The target was lipoprotein LprA from Mycobacterium tuberculosis.

Target sequence: CSTEGDAGKASDTAATASNGDAAMLLKQATDAMRKVTGMHVRLAVTGDVPNLRVTKLEGDISNTPQTVATGSATLLVGNKSEDAKFVYVDGHLYSDLGQPGTYTDFGNGASIYNVSVLLDPNKGLANLLANLKDASVAGSQQADGVATTKITGNSSADDIATLAGSRLTSEDVKTVPTTVWIASDGSSHLVQIQIAPTKDTSVTLTMSDWGKQVTATKPV

Starting binder sequence: QNIPDDDGFDSFDYFNLFLDALDELLSSPVEESERIIRRYDEIFRNTPYYFLMDALRQIARARQ

Modelled complex:
């Protein structure tokens, strides 16, 4: 029975079991997500996250045999939200940003954001799951219509920066509160992840169609 | 290329600067497009992100 540290409370047994369950579930989810080669993804941003001008995104990605992504995003351009479609194929990013309905070749898109990182088994979502600290089961709930187990914990700001391609916090912030929703249907897939880079902000990524194959041709 | 330095400049910093350039271009009369392009050309020149200027120029041409 722990009087502090382990659970930080007088009711130590339930908290300790919950922490053990979280570690096992995260391991299972890490292993599952390392095998994911494609998925549908939705991103939603609440509040003003430092350095992040994308506020909403929905699209498809697959990384085998090579990285392909297609979708749409909403970006802050000045005081306005601008919608843009995008296609990432053959190492090039194409988008109708600035010319709705007309695609421009933005060149080497990986220099802006390496989209293959998202599914990278060592740097991407699986890495965040593997490195989540102070993890605890917070209950069962539906996420995106899927039965899940909710786990709360802390990500390192460095791991978040590796995934995002840029630092989303001030330099003195070392950890970021993180919540994950792991499918309880036997797949152990990550259904949703939410980070809070600052007190009043959040970035939420919701995933589906794990394993999908995405094809695209250059739109120009 | 993602090369952070002490002031925090990275790929997002240059992409966000490109978005600022796009805002200025789209918010200005078409006659100002060449001046705006020249100014941002100076800023992006000799950076790994100069390729964004090709996109900006194409958008500007479409307005004319």

Every structure and binding outcome described here was computed rather than measured.

## Variant 1: positions 20 and 49

With tyrosine in place of Asp20 and tryptophan in place of Tyr49, the design looked like a far worse binder in prediction than the start. Tryptophan added contact with the target's Ile112, but in the binder's first helix, Asp20's salt bridge to target Arg53 became a hydrogen bond. Losing that charge pairing may have outweighed the gain.

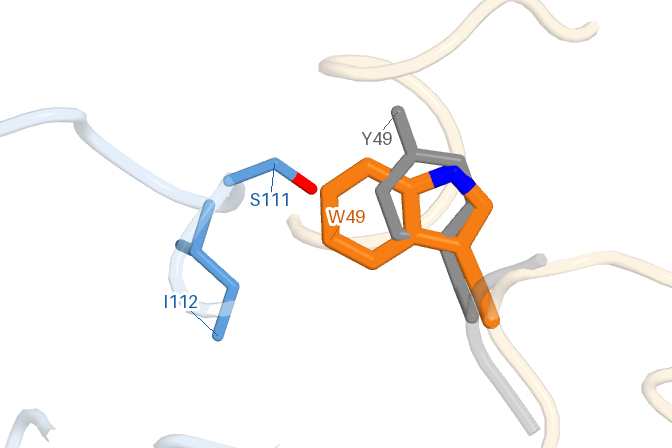
Tryptophan (orange) in place of Tyr49 (gray), with the target's Ser111 and Ile112 (blue). These views use one predicted model apiece and draw its polar contacts as dashes; the text goes by what most predictions agree on, which may be fewer bonds.

## Variant 2: positions 19 and 59

Glutamate in place of Leu19 and leucine in place of Ile59 brought a large predicted loss of binding. The complex could not be modelled reliably. Leu19 had rested against the target's Arg53 and Leu75, so a charge beside that greasy leucine was a plausible cause.

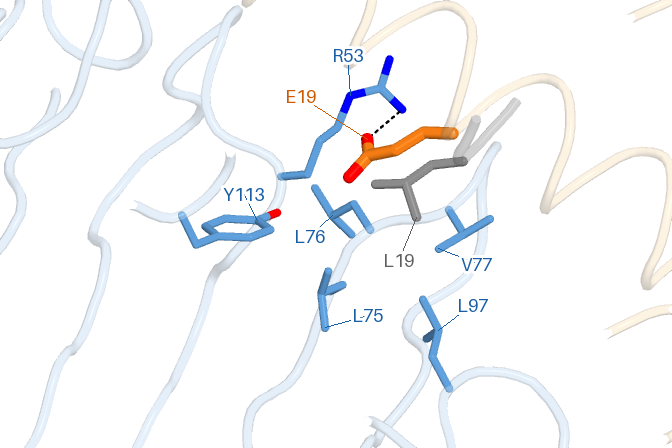
Glutamate in place of Leu19, with the target's Arg53, Leu75 and Val77.

## Variant 3: positions 12 and 58

Given alanine in place of Phe12 and lysine in place of Gln58, the binder plausibly bound slightly better, predictions suggested. Position 12 traded the target's Asn51 and Ser166 for Arg167, while Lys58 stayed against target Thr104. The binder's Asp10 gained a hydrogen bond to the target's Ser166 backbone, perhaps because alanine left room. Both substitutions were kept.

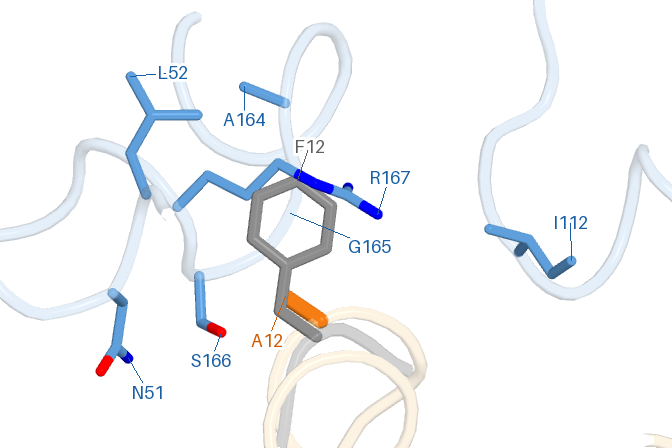
Alanine in place of Phe12, with the target's Asn51, Ser166 and Arg167.

## Variant 4: positions 10, 16 and 49

The variant with leucine in place of Asp10, tryptophan in place of Asn16 and threonine in place of Tyr49 looked, in prediction, level with the best design so far. Tryptophan spread across the target's Asn51, Leu52 and Arg53. However, Leu10 gave up hydrogen bonding to target Ser166, and Thr49 lost target Ser111, so gains and losses may have cancelled.

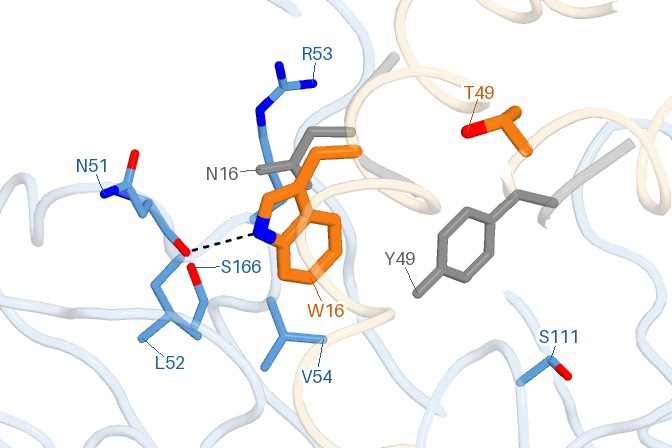
Tryptophan in place of Asn16 and threonine in place of Tyr49, with the target's Asn51, Arg53 and Ser111.

## Variant 5: positions 13, 23 and 55

Tyrosine in place of Asp13, glycine in place of Asp23 and proline in place of Ala55 gave a slight improvement in predicted binding. Proline, in the third helix, retained the target's Phe106 and added Thr104, while the other two positions lost contact. Its ring may have fitted that target strand better, though its effect was not isolated. All three were carried forward.

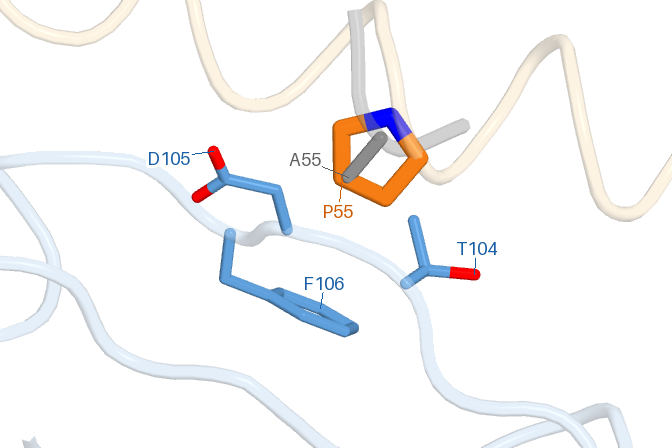
Proline in place of Ala55, with the target's Thr104, Asp105 and Phe106.

## Variant 6: positions 5, 15 and 31

With glutamate in place of Asp5, tryptophan in place of Phe15 and serine in place of Glu31, the binder was predicted to bind better. Positions 5 and 31 made no lasting target contact. Where Phe15 had met the target's Leu75, tryptophan reached Leu97, Phe106 and Ile112, suggesting that its larger ring system covered this hydrophobic patch more fully. This became the best design so far.

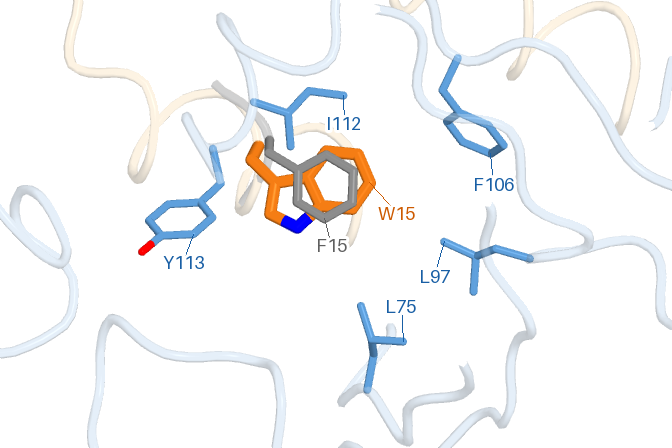
Tryptophan in place of Phe15, with the target's Leu75, Leu97, Phe106 and Ile112.

## Variant 7: positions 15, 20 and 22

Tyrosine in place of Trp15, with valine in place of both Asp20 and Leu22, made for a worse predicted binder. Tyrosine hydrogen-bonded to the target's backbone at Phe106 and Gly109 but left its Leu97. Val20 could not form the salt bridge to target Arg53, and the shorter Val22 lost target Gly98. Any of these could have contributed.

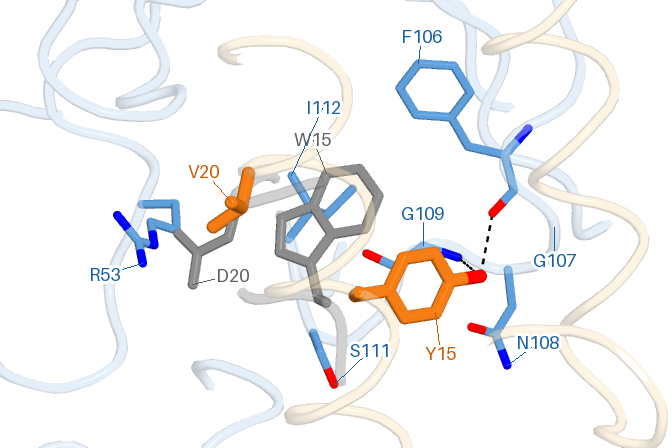
Tyrosine in place of Trp15 and valine in place of Asp20, with the target's Arg53, Phe106 and Gly109.

## Variant 8: positions 6 and 49

Proline in place of Asp6 and methionine in place of Tyr49 left predicted binding about the same, and neither was kept. Position 6 still lacked a steady partner. Flexible methionine retained the target's Ser111 and added Ile112, suggesting that this loop position did not need an aromatic ring.

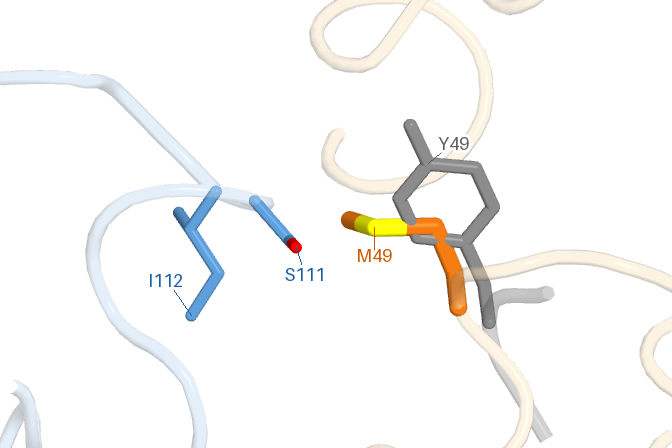
Methionine in place of Tyr49, with the target's Ser111 and Ile112.

## Variant 9: positions 37, 49 and 60

Carrying valine in place of Ile37, methionine in place of Tyr49 and arginine in place of Ala60, the binder was expected to bind about as well as the best design so far. Positions 37 and 60 lay outside the interface, and methionine again met target Ser111. The binder's Trp15 lost target Leu97, so that contact alone seemed not to be decisive.

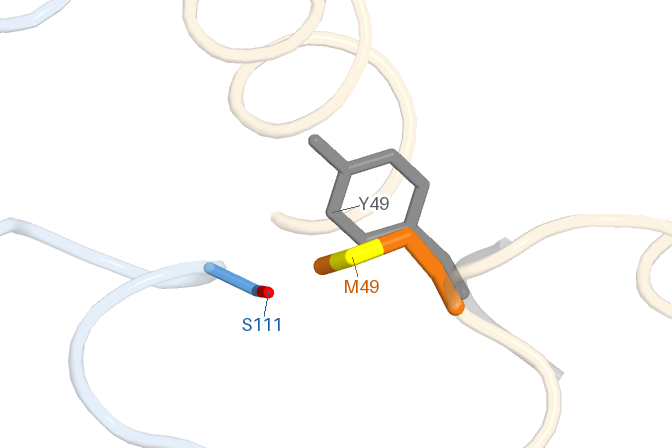
Methionine in place of Tyr49, with the target's Ser111.

## Variant 10: positions 11 and 62

The variant with tyrosine in place of Ser11 and asparagine in place of Ala62 looked like a worse binder in prediction. Serine had only grazed the target, whereas tyrosine lay against its Ala110 and Ser111, and asparagine hydrogen-bonded to its Gln99. Losses elsewhere, including contact between binder Phe51 and target Ile112, may have mattered more.

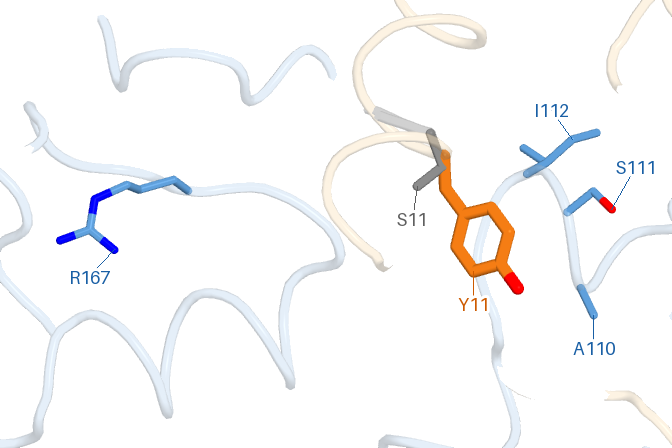
Tyrosine in place of Ser11, with the target's Ala110 and Ser111.

## Variant 11: positions 15, 37 and 55

Phenylalanine in place of Trp15, valine in place of Ile37 and alanine in place of Pro55 led to a predicted loss of binding. Val37 stayed off the interface, and alanine retained the target's Phe106. Phenylalanine exchanged the target's Leu97 and Phe106 for Leu75, making the smaller ring the likeliest cause.

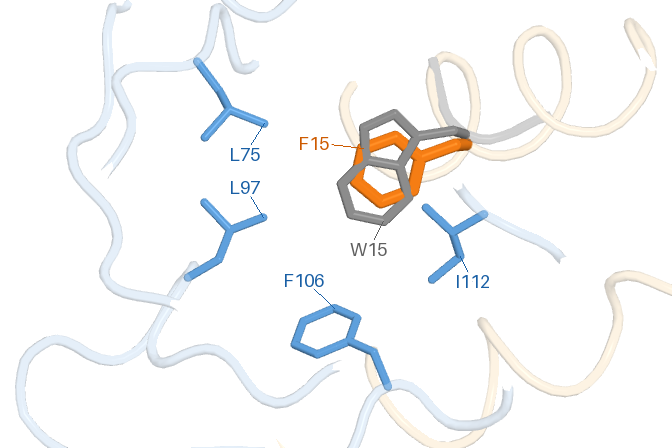
Phenylalanine in place of Trp15, with the target's Leu75, Leu97 and Phe106.

## Variant 12: positions 16 and 19

With glutamate in place of Asn16 and glutamine in place of Leu19, the binder plausibly bound far worse, as modelled. Glutamate gained a salt bridge to target Arg53, while glutamine hydrogen-bonded to the target's backbone but lost its Leu75. Polar groups must shed water to enter an interface, and the new bonds perhaps failed to repay that cost.

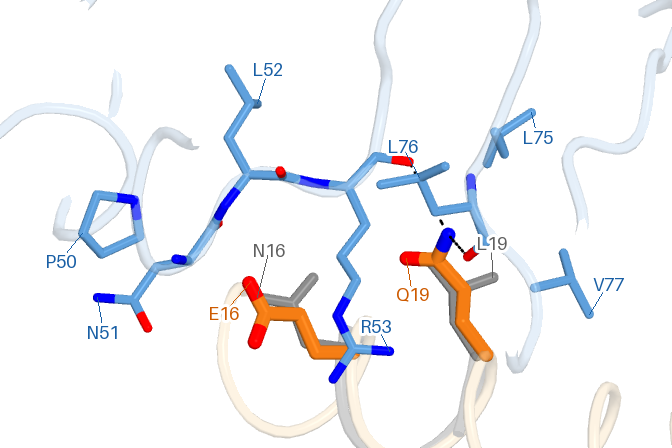
Glutamine in place of Leu19 and glutamate in place of Asn16, with the target's Asn51, Arg53 and Leu75.

## Variant 13: positions 16, 19 and 22

Leucine in place of Asn16, tryptophan in place of Leu19 and valine in place of Leu22 produced what looked like a far worse binder in prediction. No dependable bound arrangement emerged, so contacts could not explain it. Tryptophan may have been too bulky for leucine's spot beside the target's Arg53 and Leu75.

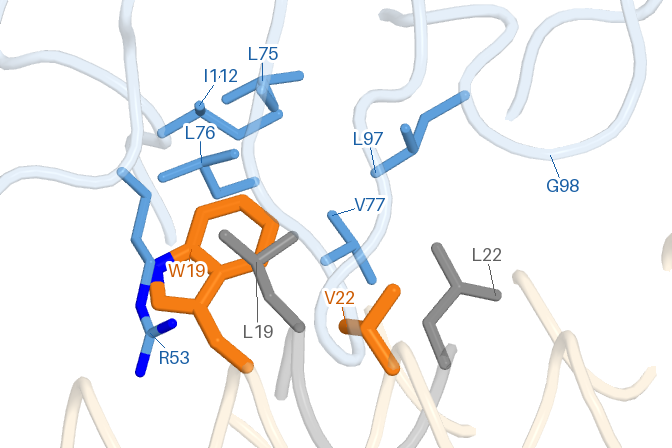
Tryptophan in place of Leu19 and valine in place of Leu22, with the target's Arg53, Leu75, Val77 and Leu97.

## Variant 14: positions 12, 20 and 26

Glutamine in place of Ala12, tryptophan in place of Asp20 and tyrosine in place of Leu26 caused a large loss of computed binding. Glutamine hydrogen-bonded to the target's Ile112 backbone, and tyrosine reached its Val77 and Glu82. Tryptophan met target Gly78 but gave up the salt bridge to target Arg53, again suggesting that the charge pair mattered.

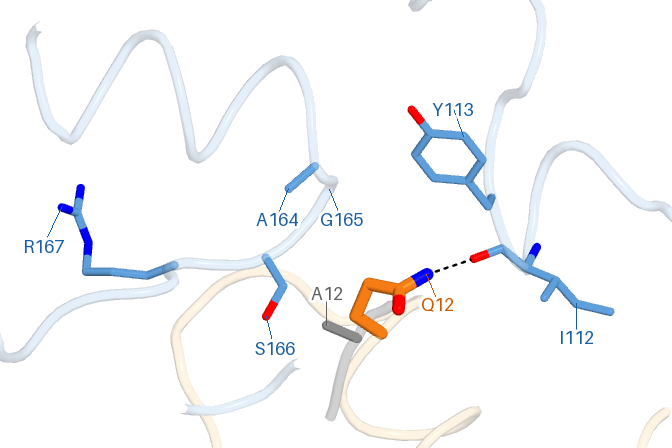
Glutamine in place of Ala12, with the target's Ile112, Gly165 and Ser166.

## Variant 15: positions 15 and 23

Given phenylalanine in place of Trp15 and aspartate in place of Gly23, the binder was predicted to bind worse. Aspartate gained a salt bridge to target Lys80. Phenylalanine kept the target's Phe106 and Ile112 and swapped its Leu97 for Leu75, so tryptophan's broader surface may have counted for more than any single contact.

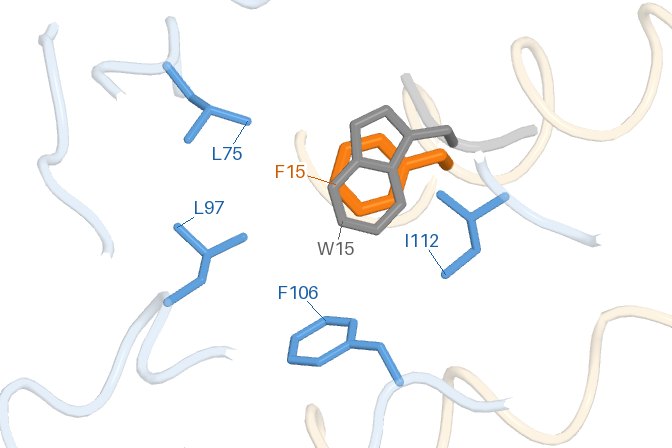
Phenylalanine in place of Trp15, with the target's Leu75, Leu97, Phe106 and Ile112.

## Variant 16: positions 16, 20 and 51

With glutamine in place of Asn16, tyrosine in place of Asp20 and serine in place of Phe51, the modelled design looked like a worse binder. Glutamine still met the target's Asn51 and Arg53, but position 20 lost its salt bridge. Phe51 had covered the target's Phe106, Gly107, Ser111 and Ile112, while serine only skimmed that patch's edge. Both losses plausibly contributed.

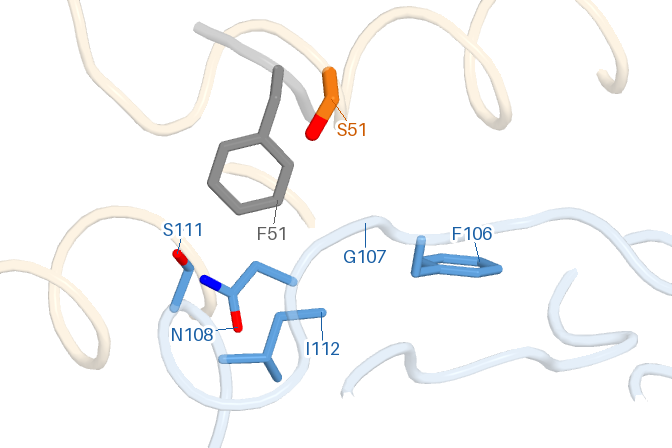
Serine in place of Phe51, with the target's Phe106, Gly107, Ser111 and Ile112.

## What the predictions favored

Variant 6 was the best overall, with a confidently modelled interface and far better predicted binding than the start. Its accumulated substitutions were Glu5, Ala12, Tyr13, Trp15, Gly23, Ser31, Pro55 and Lys58.

Final binder sequence: QNIPEDDGFDSAYYWNLFLDALGELLSSPVSESERIIRRYDEIFRNTPYYFLMDPLRKIARARQ

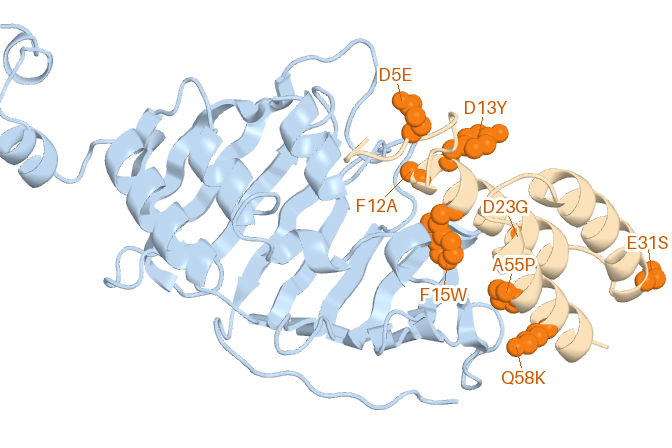
The final complex, with the target pale blue, the binder pale orange and side chains that differ from the start as orange spheres.

The predictions favored a hydrophobic face against the target's Leu75, Val77, Leu97, Phe106 and Ile112. The binder's first helix supplied Trp15, Phe18, Leu19 and Leu22, and its third added Phe51, Leu52 and Pro55, with Ile59 and Ala62 beside target Gln99. Designs with tryptophan at 15 and leucine at 19 fared best. Alongside that face, the predictions favored aspartate at 20 to pair with target Arg53, while binder Asn16 hydrogen-bonded to the same target loop. Position 49 appeared tolerant.

Since substitutions always came in groups, the things to avoid remained inferences: polar or oversized residues at 19, uncharged ones at 20, and smaller side chains at 15, 22 or 51. Extra hydrogen bonds did not rescue predicted binding in designs that gave up those features.